# Nanobody Variants Against a Bacterial NAD(P)H-Binding Protein

The target is a bacterial NAD(P)H-binding protein of the PF13460 domain family.

Target sequence: MEHLANILANKNTRLLVVGGAGSLYTDESLTTQLFTTPDFPTDYYPIASNAAKGLDVLRKRNDVKWTYVSPAAEFEYDWERKGEYQLAGEVFTVNAEGKSELSYADYAIAMVDEAEKGNHINQRISVLWK

Starting design, a nanobody numbered sequentially along its chain: QVKLQQSGGGLVQPGGSLRLSCAASESVRNVIRAGWYRQAPGNQRELVATIFFGTFAKYADSVKGRFTISRDNAKNTVYLQMNNLEPGDTAVYYCNLVTGGIGRPREEYWGQGTQVTVSS

Here is the predicted structure of the unmutated complex.
Amino acid sequence: MEHLANILANKNTRLLVVGGAGSLYTDESLTTQLFTTPDFPTDYYPIASNAAKGLDVLRKRNDVKWTYVSPAAEFEYDWERKGEYQLAGEVFTVNAEGKSELSYADYAIAMVDEAEKGNHINQRISVLWK
Amino acid sequence: QVKLQQSGGGLVQPGGSLRLSCAASESVRNVIRAGWYRQAPGNQRELVATIFFGTFAKYADSVKGRFTISRDNAKNTVYLQMNNLEPGDTAVYYCNLVTGGIGRPREEYWGQGTQVTVSS
């Protein structure tokens, strides 16, 4: 991550990063990330930890136009496109049914929408089905 | 094969308390979400509570402040503490467990259902 940020420093190019959900916070205090909690799935910890380190690098960069996009807790490649996603911020968010679900197809649409129309410069956002 | 065994239901007076338990038949890895749902006769199944990663809980508005979901990972058990019960809480309660994610197949398990009856 740091090397890519150095290459893009002071350029007009946007950096859109496929992020992890594990670095989302448990509440608005922004102190505890999901992947650091005791019951976080152990098999996911290396991936979540590395994704969180990538975000930490980007947060230090004001000279790169970055956007870090975290998917939902349940993020499936074989789920269909529904076309109805919502954006959230730093705090882990669920829908009215208490779910955090997203297809790869709808994540891709959210990324394209951010690239074409979005302005979440130097921000982490998250995506889930409505 | 994993099975969810529910217990702890029954008949209780208004204002009373019950604790529902949902025990997995074996250790379950990579639990993403656990939940409790309920269904009264003639109604659709509705959300009661979910808990993500054993820490982040979400409740239906009708049960907030009265019910608490928790998970004991060491015992492979999900709990629903129900306080200040009302007649409107009468339903069959189902526990749910979701495992897997990136790099592992998603699997979803349901318990057999537990009747809760709140009546004077």

Every structure here is a computed model, and every effect on binding is a prediction drawn from such models, not a measurement.

Variant 1. If the binder takes on Phe52→Trp, Ile102→Leu and Arg106→Asn together, its engagement with the target will likely be impaired. Position 52 lies in CDR2, the other two in CDR3. In the starting design, the binder's Phe52 rests against the target's Ala73, Phe92, Val94, Gly98, Lys99 and Ser100, and Trp52 keeps most of that surface. Leu102 reaches the target's Ile47. Arg106 forms salt bridges with the target's Glu74 and Glu101, whereas the uncharged Asn106 only hydrogen-bonds to Glu74 and, through its backbone, to Glu76. The lost charge pairing may explain the result, but with three mutations at once none can be singled out. The starting design remains the working design, the one each new variant is built on.

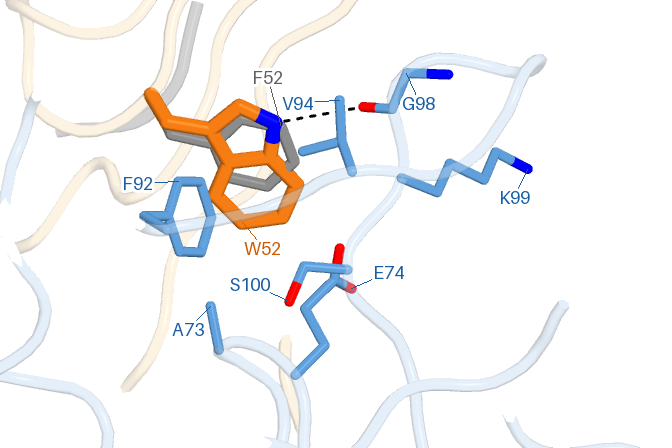
Close-up of Phe52→Trp, with the old side chain in gray, the new one in orange and the target's residues, including Phe92, Val94 and Lys99, in blue. Each close-up shows one of several predicted models, with close polar atoms joined by dashes; some don't hold up in repeat predictions, and the text doesn't count them.

Variant 2. With Phe52→Arg introduced, the predicted affinity of the binder for the target falls sharply. Arg52 gains a salt bridge with the target's Glu74, and its side chain hydrogen-bonds to the backbone of Gly98. Of the wide surface that Phe52 covers, though, only Phe92 is still in close contact. Nearby, the binder's Thr50 loses its own hydrogen bond to the Gly98 backbone. A likely reason is that one new charge pair does not repay the lost aromatic packing. The mutation is dropped.

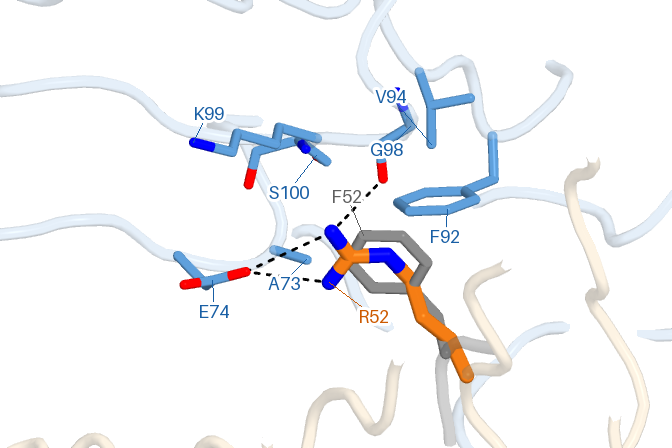
Close-up of Phe52→Arg beside the target's Glu74, Phe92 and Gly98.

Variant 3. The Gly100→Arg variant's affinity probably rises above that of the working design. Gly100 sits in CDR3 and has no side chain to offer; its backbone hydrogen-bonds to the target's Tyr44. Arg100 keeps that bond and adds a salt bridge with the target's Glu76. Opposite charges meeting where there was no side chain before is the probable source of the gain. Arg100 is carried forward into the working design.

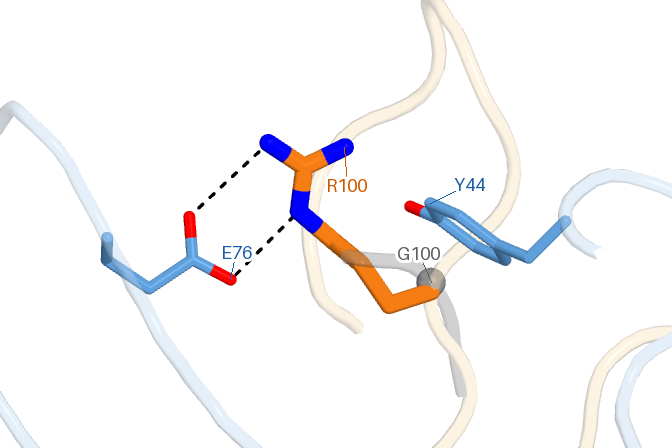
Close-up of Gly100→Arg beside the target's Tyr44 and Glu76.

Variant 4. If the binder takes on Gly54→Asn and Ile102→Phe, its engagement with the target will likely be preserved, no better and no worse. In CDR2, Gly54 has almost no contact with the target, while Asn54 hydrogen-bonds to Asp39. In CDR3, Phe102 keeps Ile102's contacts with the target's Asp43 and Tyr44 and extends to Ile47. Against this, the binder's Ile32 moves off Ala73, and Arg100 loses its backbone bond to Tyr44. These gains and losses may simply offset each other. Neither mutation is kept.

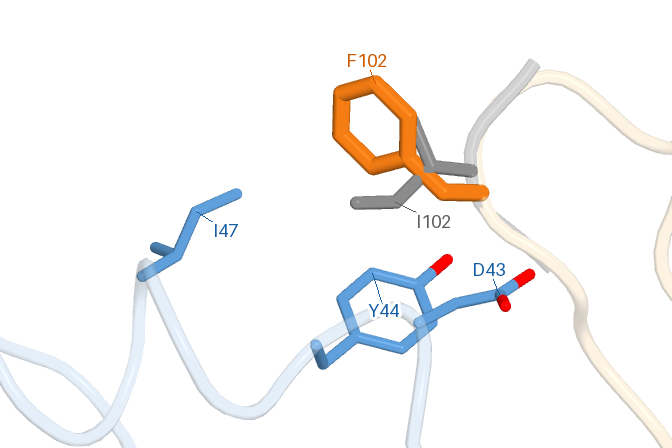
Close-up of Ile102→Phe beside the target's Asp43, Tyr44 and Ile47.

Variant 5. With Ile102→Val introduced, the predicted affinity of the binder for the target holds steady. Val102 makes the same contacts as Ile102: a backbone hydrogen bond to the target's Asp43 and packing against Asp43 and Tyr44. The two side chains are both apolar and differ little in size, which probably accounts for the small effect. The working design keeps Ile102.

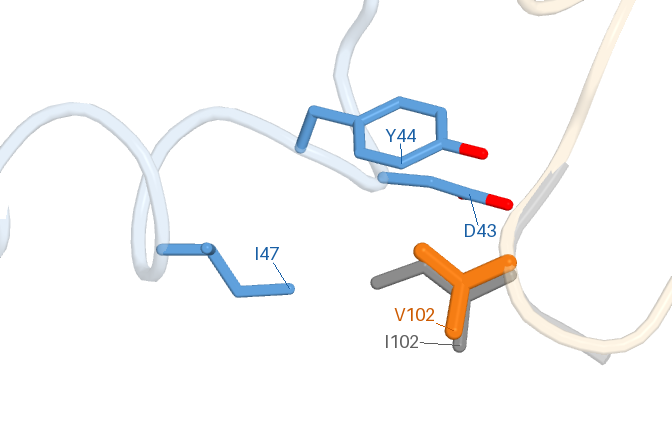
Close-up of Ile102→Val beside the target's Asp43, Tyr44 and Ile47.

Variant 6. The affinity of the variant with Phe52→Tyr and Ile102→Val probably rises above that of the working design. Tyr52 still packs against the target's Ala73, Phe92, Val94, Lys99 and Ser100. It also hydrogen-bonds to Glu74 and to the backbone of Ser100, which Phe52 cannot do. Val102 alone leaves the prediction level in variant 5, so the gain more likely comes from Tyr52, whose hydroxyl adds polarity without giving up the ring. Both mutations are carried forward.

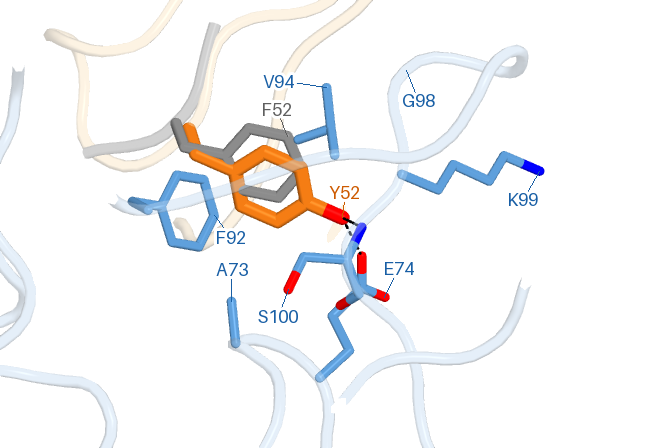
Close-up of Phe52→Tyr beside the target's Glu74, Phe92 and Ser100.

Variant 7. If the binder takes on Tyr52→Met, its engagement with the target will likely be impaired. Met52 touches only the target's Phe92, Lys99 and Ser100, and both of Tyr52's hydrogen bonds disappear. The binder's Arg106 also loses its salt bridge with Glu101. Methionine is apolar but has neither an aromatic ring nor a hydroxyl, which probably explains the drop. Tyr52 stays.

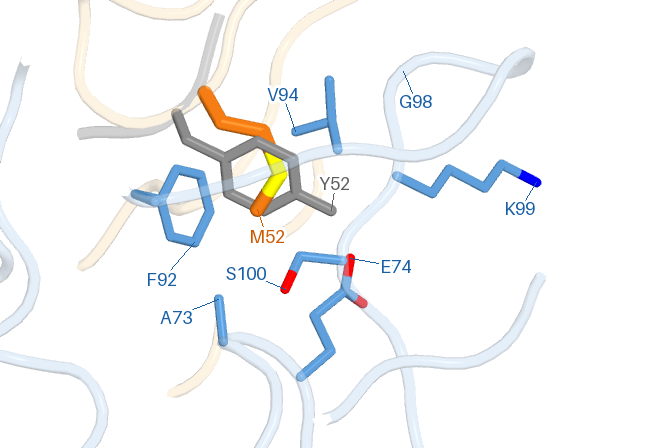
Close-up of Tyr52→Met beside the target's Glu74, Phe92, Lys99 and Ser100.

Variant 8. With Arg33→Trp and Arg100→Trp introduced, the predicted affinity of the binder for the target falls a long way. Arg33, in CDR1, forms salt bridges with the target's Glu74 and Glu101, despite lying close to the like-charged Lys99. Trp33 instead hydrogen-bonds to the backbone of Gly98 and packs against Lys99. Trp100 still hydrogen-bonds to Glu76 but cannot form a salt bridge with it. Removing two positive charges that face acidic residues is the likely cause, though the share of each is unknown. Both arginines stay.

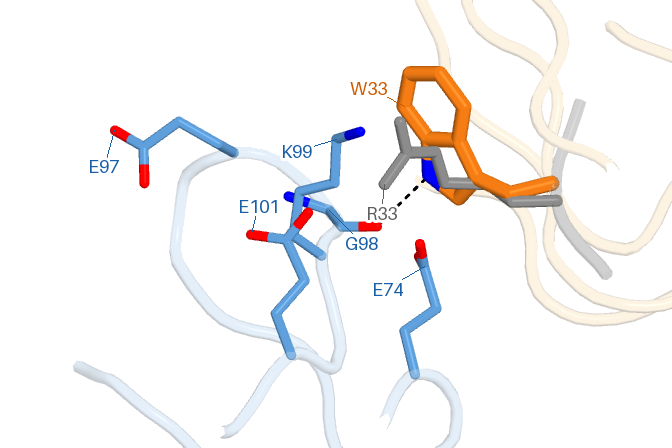
Close-up of Arg33→Trp beside the target's Glu74, Gly98, Lys99 and Glu101.

Variant 9. The Val102→Asn variant's affinity probably stays level with that of the working design. Val102 packs against the target's Asp43, Tyr44 and Ile47. Asn102 gives up Ile47 but gains a backbone hydrogen bond to Asp43. Elsewhere, the binder's Asn30 gains hydrogen bonds to the backbone of Thr42 and Asp43, while Arg100 loses its backbone bond to Tyr44. A polar side chain seems to be tolerated here, perhaps because the contacts lost and gained balance. Val102 is retained.

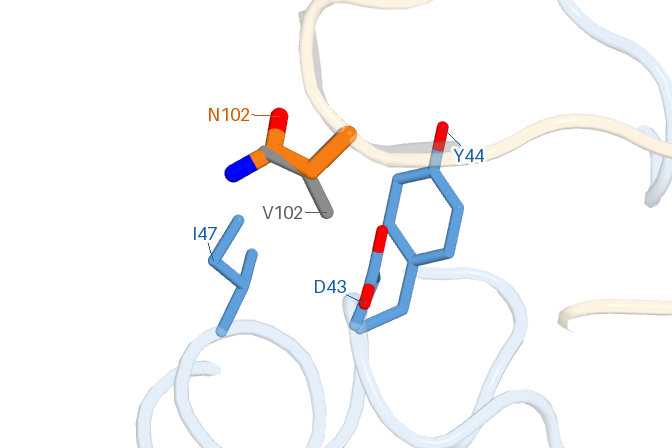
Close-up of Val102→Asn beside the target's Asp43, Tyr44 and Ile47.

Variant 10. If the binder takes on Thr50→Asn, Phe53→Ile and Thr55→Leu, all in CDR2, its engagement with the target will likely be impaired. Phe53 packs against the target's Leu34, Phe40, Pro41 and Ala73, but Ile53 holds only Leu34. Asn50 hydrogen-bonds to the backbone of Glu97 where Thr50 bonds to that of Gly98, and Leu55 still rests on Thr37. The smaller, non-aromatic side chain at 53 is the most visible loss, yet the three mutations cannot be separated. None is kept.

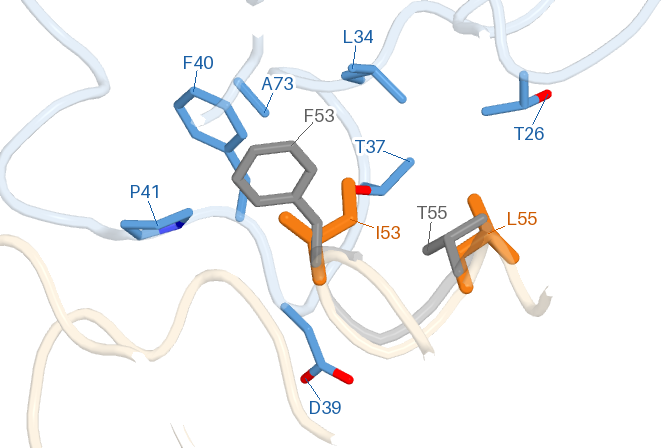
Close-up of Phe53→Ile and Thr55→Leu beside the target's Leu34, Thr37, Phe40, Pro41 and Ala73.

Variant 11. With Arg29→Lys and Phe56→Tyr introduced, the predicted affinity of the binder for the target holds steady. Arg29, in CDR1, forms a salt bridge with the target's Asp43; Lys29 makes no lasting contact. In CDR2, Tyr56 packs against Phe92 and Val94 just as Phe56 does. The Asp43 salt bridge may therefore add little, although a small benefit from Tyr56 could be hiding its loss. The working design is unchanged.

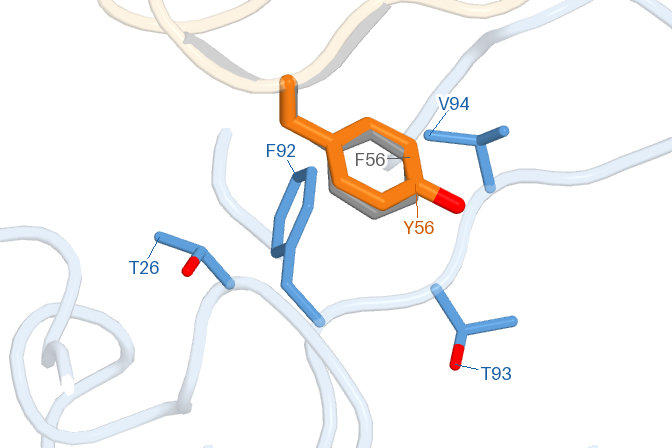
Close-up of Phe56→Tyr beside the target's Phe92 and Val94.

Variant 12. The affinity of the variant with Tyr52→Phe and Arg100→Asn probably sinks far below that of the working design. Phe52 keeps much of the packing but loses the hydrogen bonds to the target's Glu74 and to the backbone of Ser100. Asn100 packs against Tyr44 and no longer reaches Glu76. Losing polar contacts at one position and a charge pair at the other fits the large drop, but this variant cannot divide the blame. Tyr52 and Arg100 both stay.

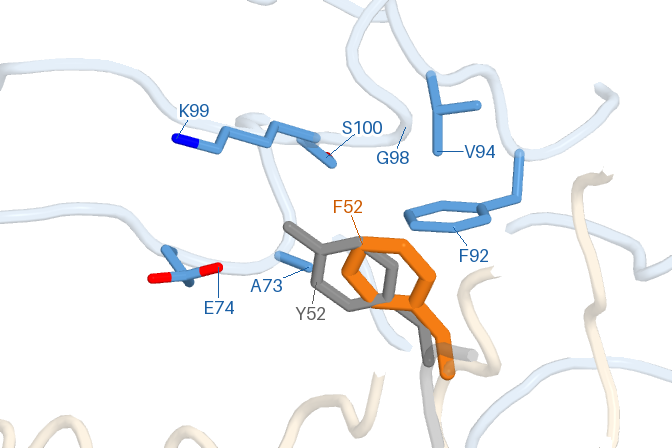
Close-up of Tyr52→Phe, tested here alongside a change at position 100, beside the target's Glu74, Phe92 and Ser100.

Variant 13. If the binder takes on Arg29→Glu, its engagement with the target will likely be preserved. This mutation reverses the charge facing the target's Asp43, and Glu29 makes no lasting contact. Asn30 gains hydrogen bonds to the backbone of Thr42 and Asp43, while Arg100 loses its backbone bond to Tyr44. With position 29 now tested alone, the inference is firmer that its salt bridge counts for little in the prediction. Arg29 remains.

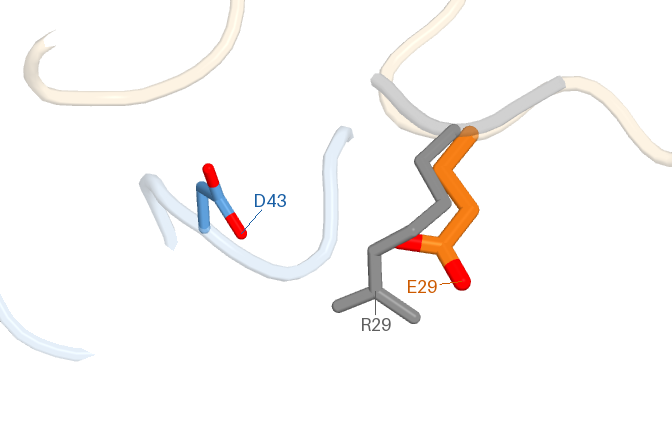
Close-up of Arg29→Glu beside the target's Asp43.

Variant 14. With Thr55→Val, Lys58→Tyr and Glu107→Arg introduced, the predicted affinity of the binder for the target rises. In CDR2, Val55 rests on the target's Thr37 as Thr55 does. Lys58 packs against Val94 and Gly98; Tyr58 keeps both, adds Ala96 and hydrogen-bonds to the Ala96 backbone. In CDR3, neither Glu107 nor Arg107 has a lasting contact. Tyr58 shows the clearest new contacts, so its aromatic, polar side chain may drive the gain, but no variant isolates it. All three mutations are carried forward.

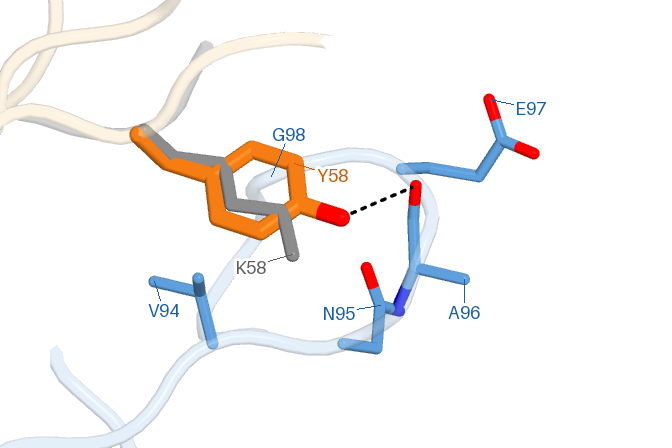
Close-up of Lys58→Tyr beside the target's Val94, Ala96 and Gly98.

Variant 15. The Tyr52→Phe variant's affinity probably sinks below that of the working design. Phe52 still packs against the target's Ala73, Phe92, Val94, Gly98, Lys99 and Ser100, but the hydrogen bonds to Glu74 and the Ser100 backbone are gone. Because only the hydroxyl is removed, its polar contacts are the likely reason for the difference. Tyr52 stays.

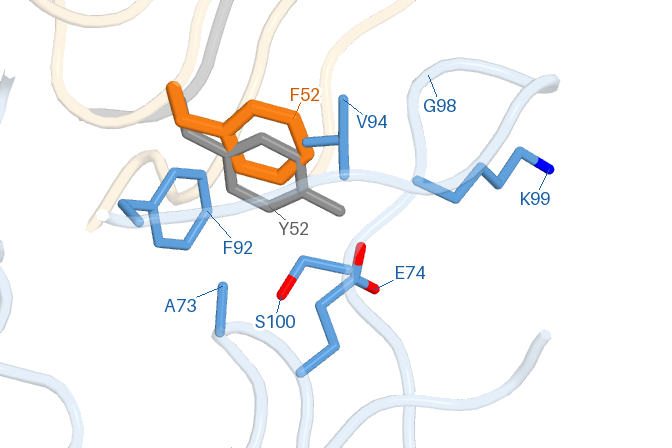
Close-up of Tyr52→Phe as a single mutation, beside the target's Glu74, Phe92 and Ser100.

The best design overall is therefore variant 14. It differs from the start by Tyr52, Val55, Tyr58, Arg100, Val102 and Arg107, and is predicted to bind far better.

Final design: QVKLQQSGGGLVQPGGSLRLSCAASESVRNVIRAGWYRQAPGNQRELVATIYFGVFAYYADSVKGRFTISRDNAKNTVYLQMNNLEPGDTAVYYCNLVTRGVGRPRREYWGQGTQVTVSS

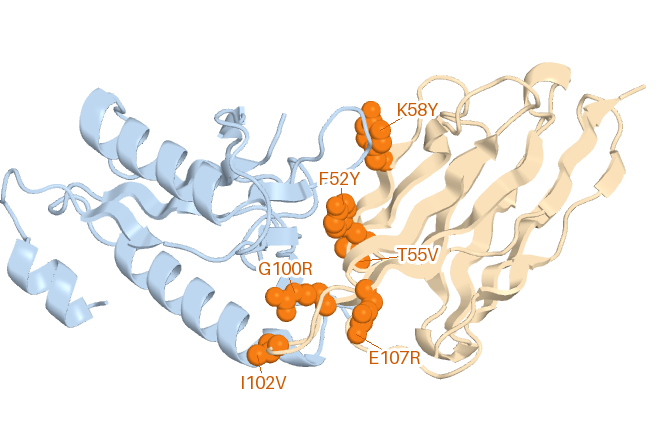
The whole final complex, with the target in pale blue, the binder in pale orange and the side chains that differ from the start as orange spheres.

What this target wants from a binder, as far as the predictions go, is aromatic packing combined with well-placed polarity and positive charge. Position 52 is the best tested: tyrosine is favored, since it covers the surface around Phe92 and also hydrogen-bonds to Glu74 and Ser100. Phenylalanine is expected to be weaker there, as is methionine, and arginine much weaker.

The target's acidic residues favor arginine. Arg100, facing Glu76, is supported by its own single-mutation gain. Arg33 and Arg106, facing Glu74 and Glu101, look worth keeping, but each is replaced only alongside other mutations. The same doubt applies to the aromatic ring of Phe53 and to the apparent benefit of Tyr58.

Other positions are forgiving. At 102, isoleucine, valine and asparagine are predicted to perform alike, and at 29 even a reversed charge costs little. The predictions favor leaving such sites for later and avoiding two changes above all: trading the ring at 52 for a charge, and stripping positive charge from the side facing the glutamates.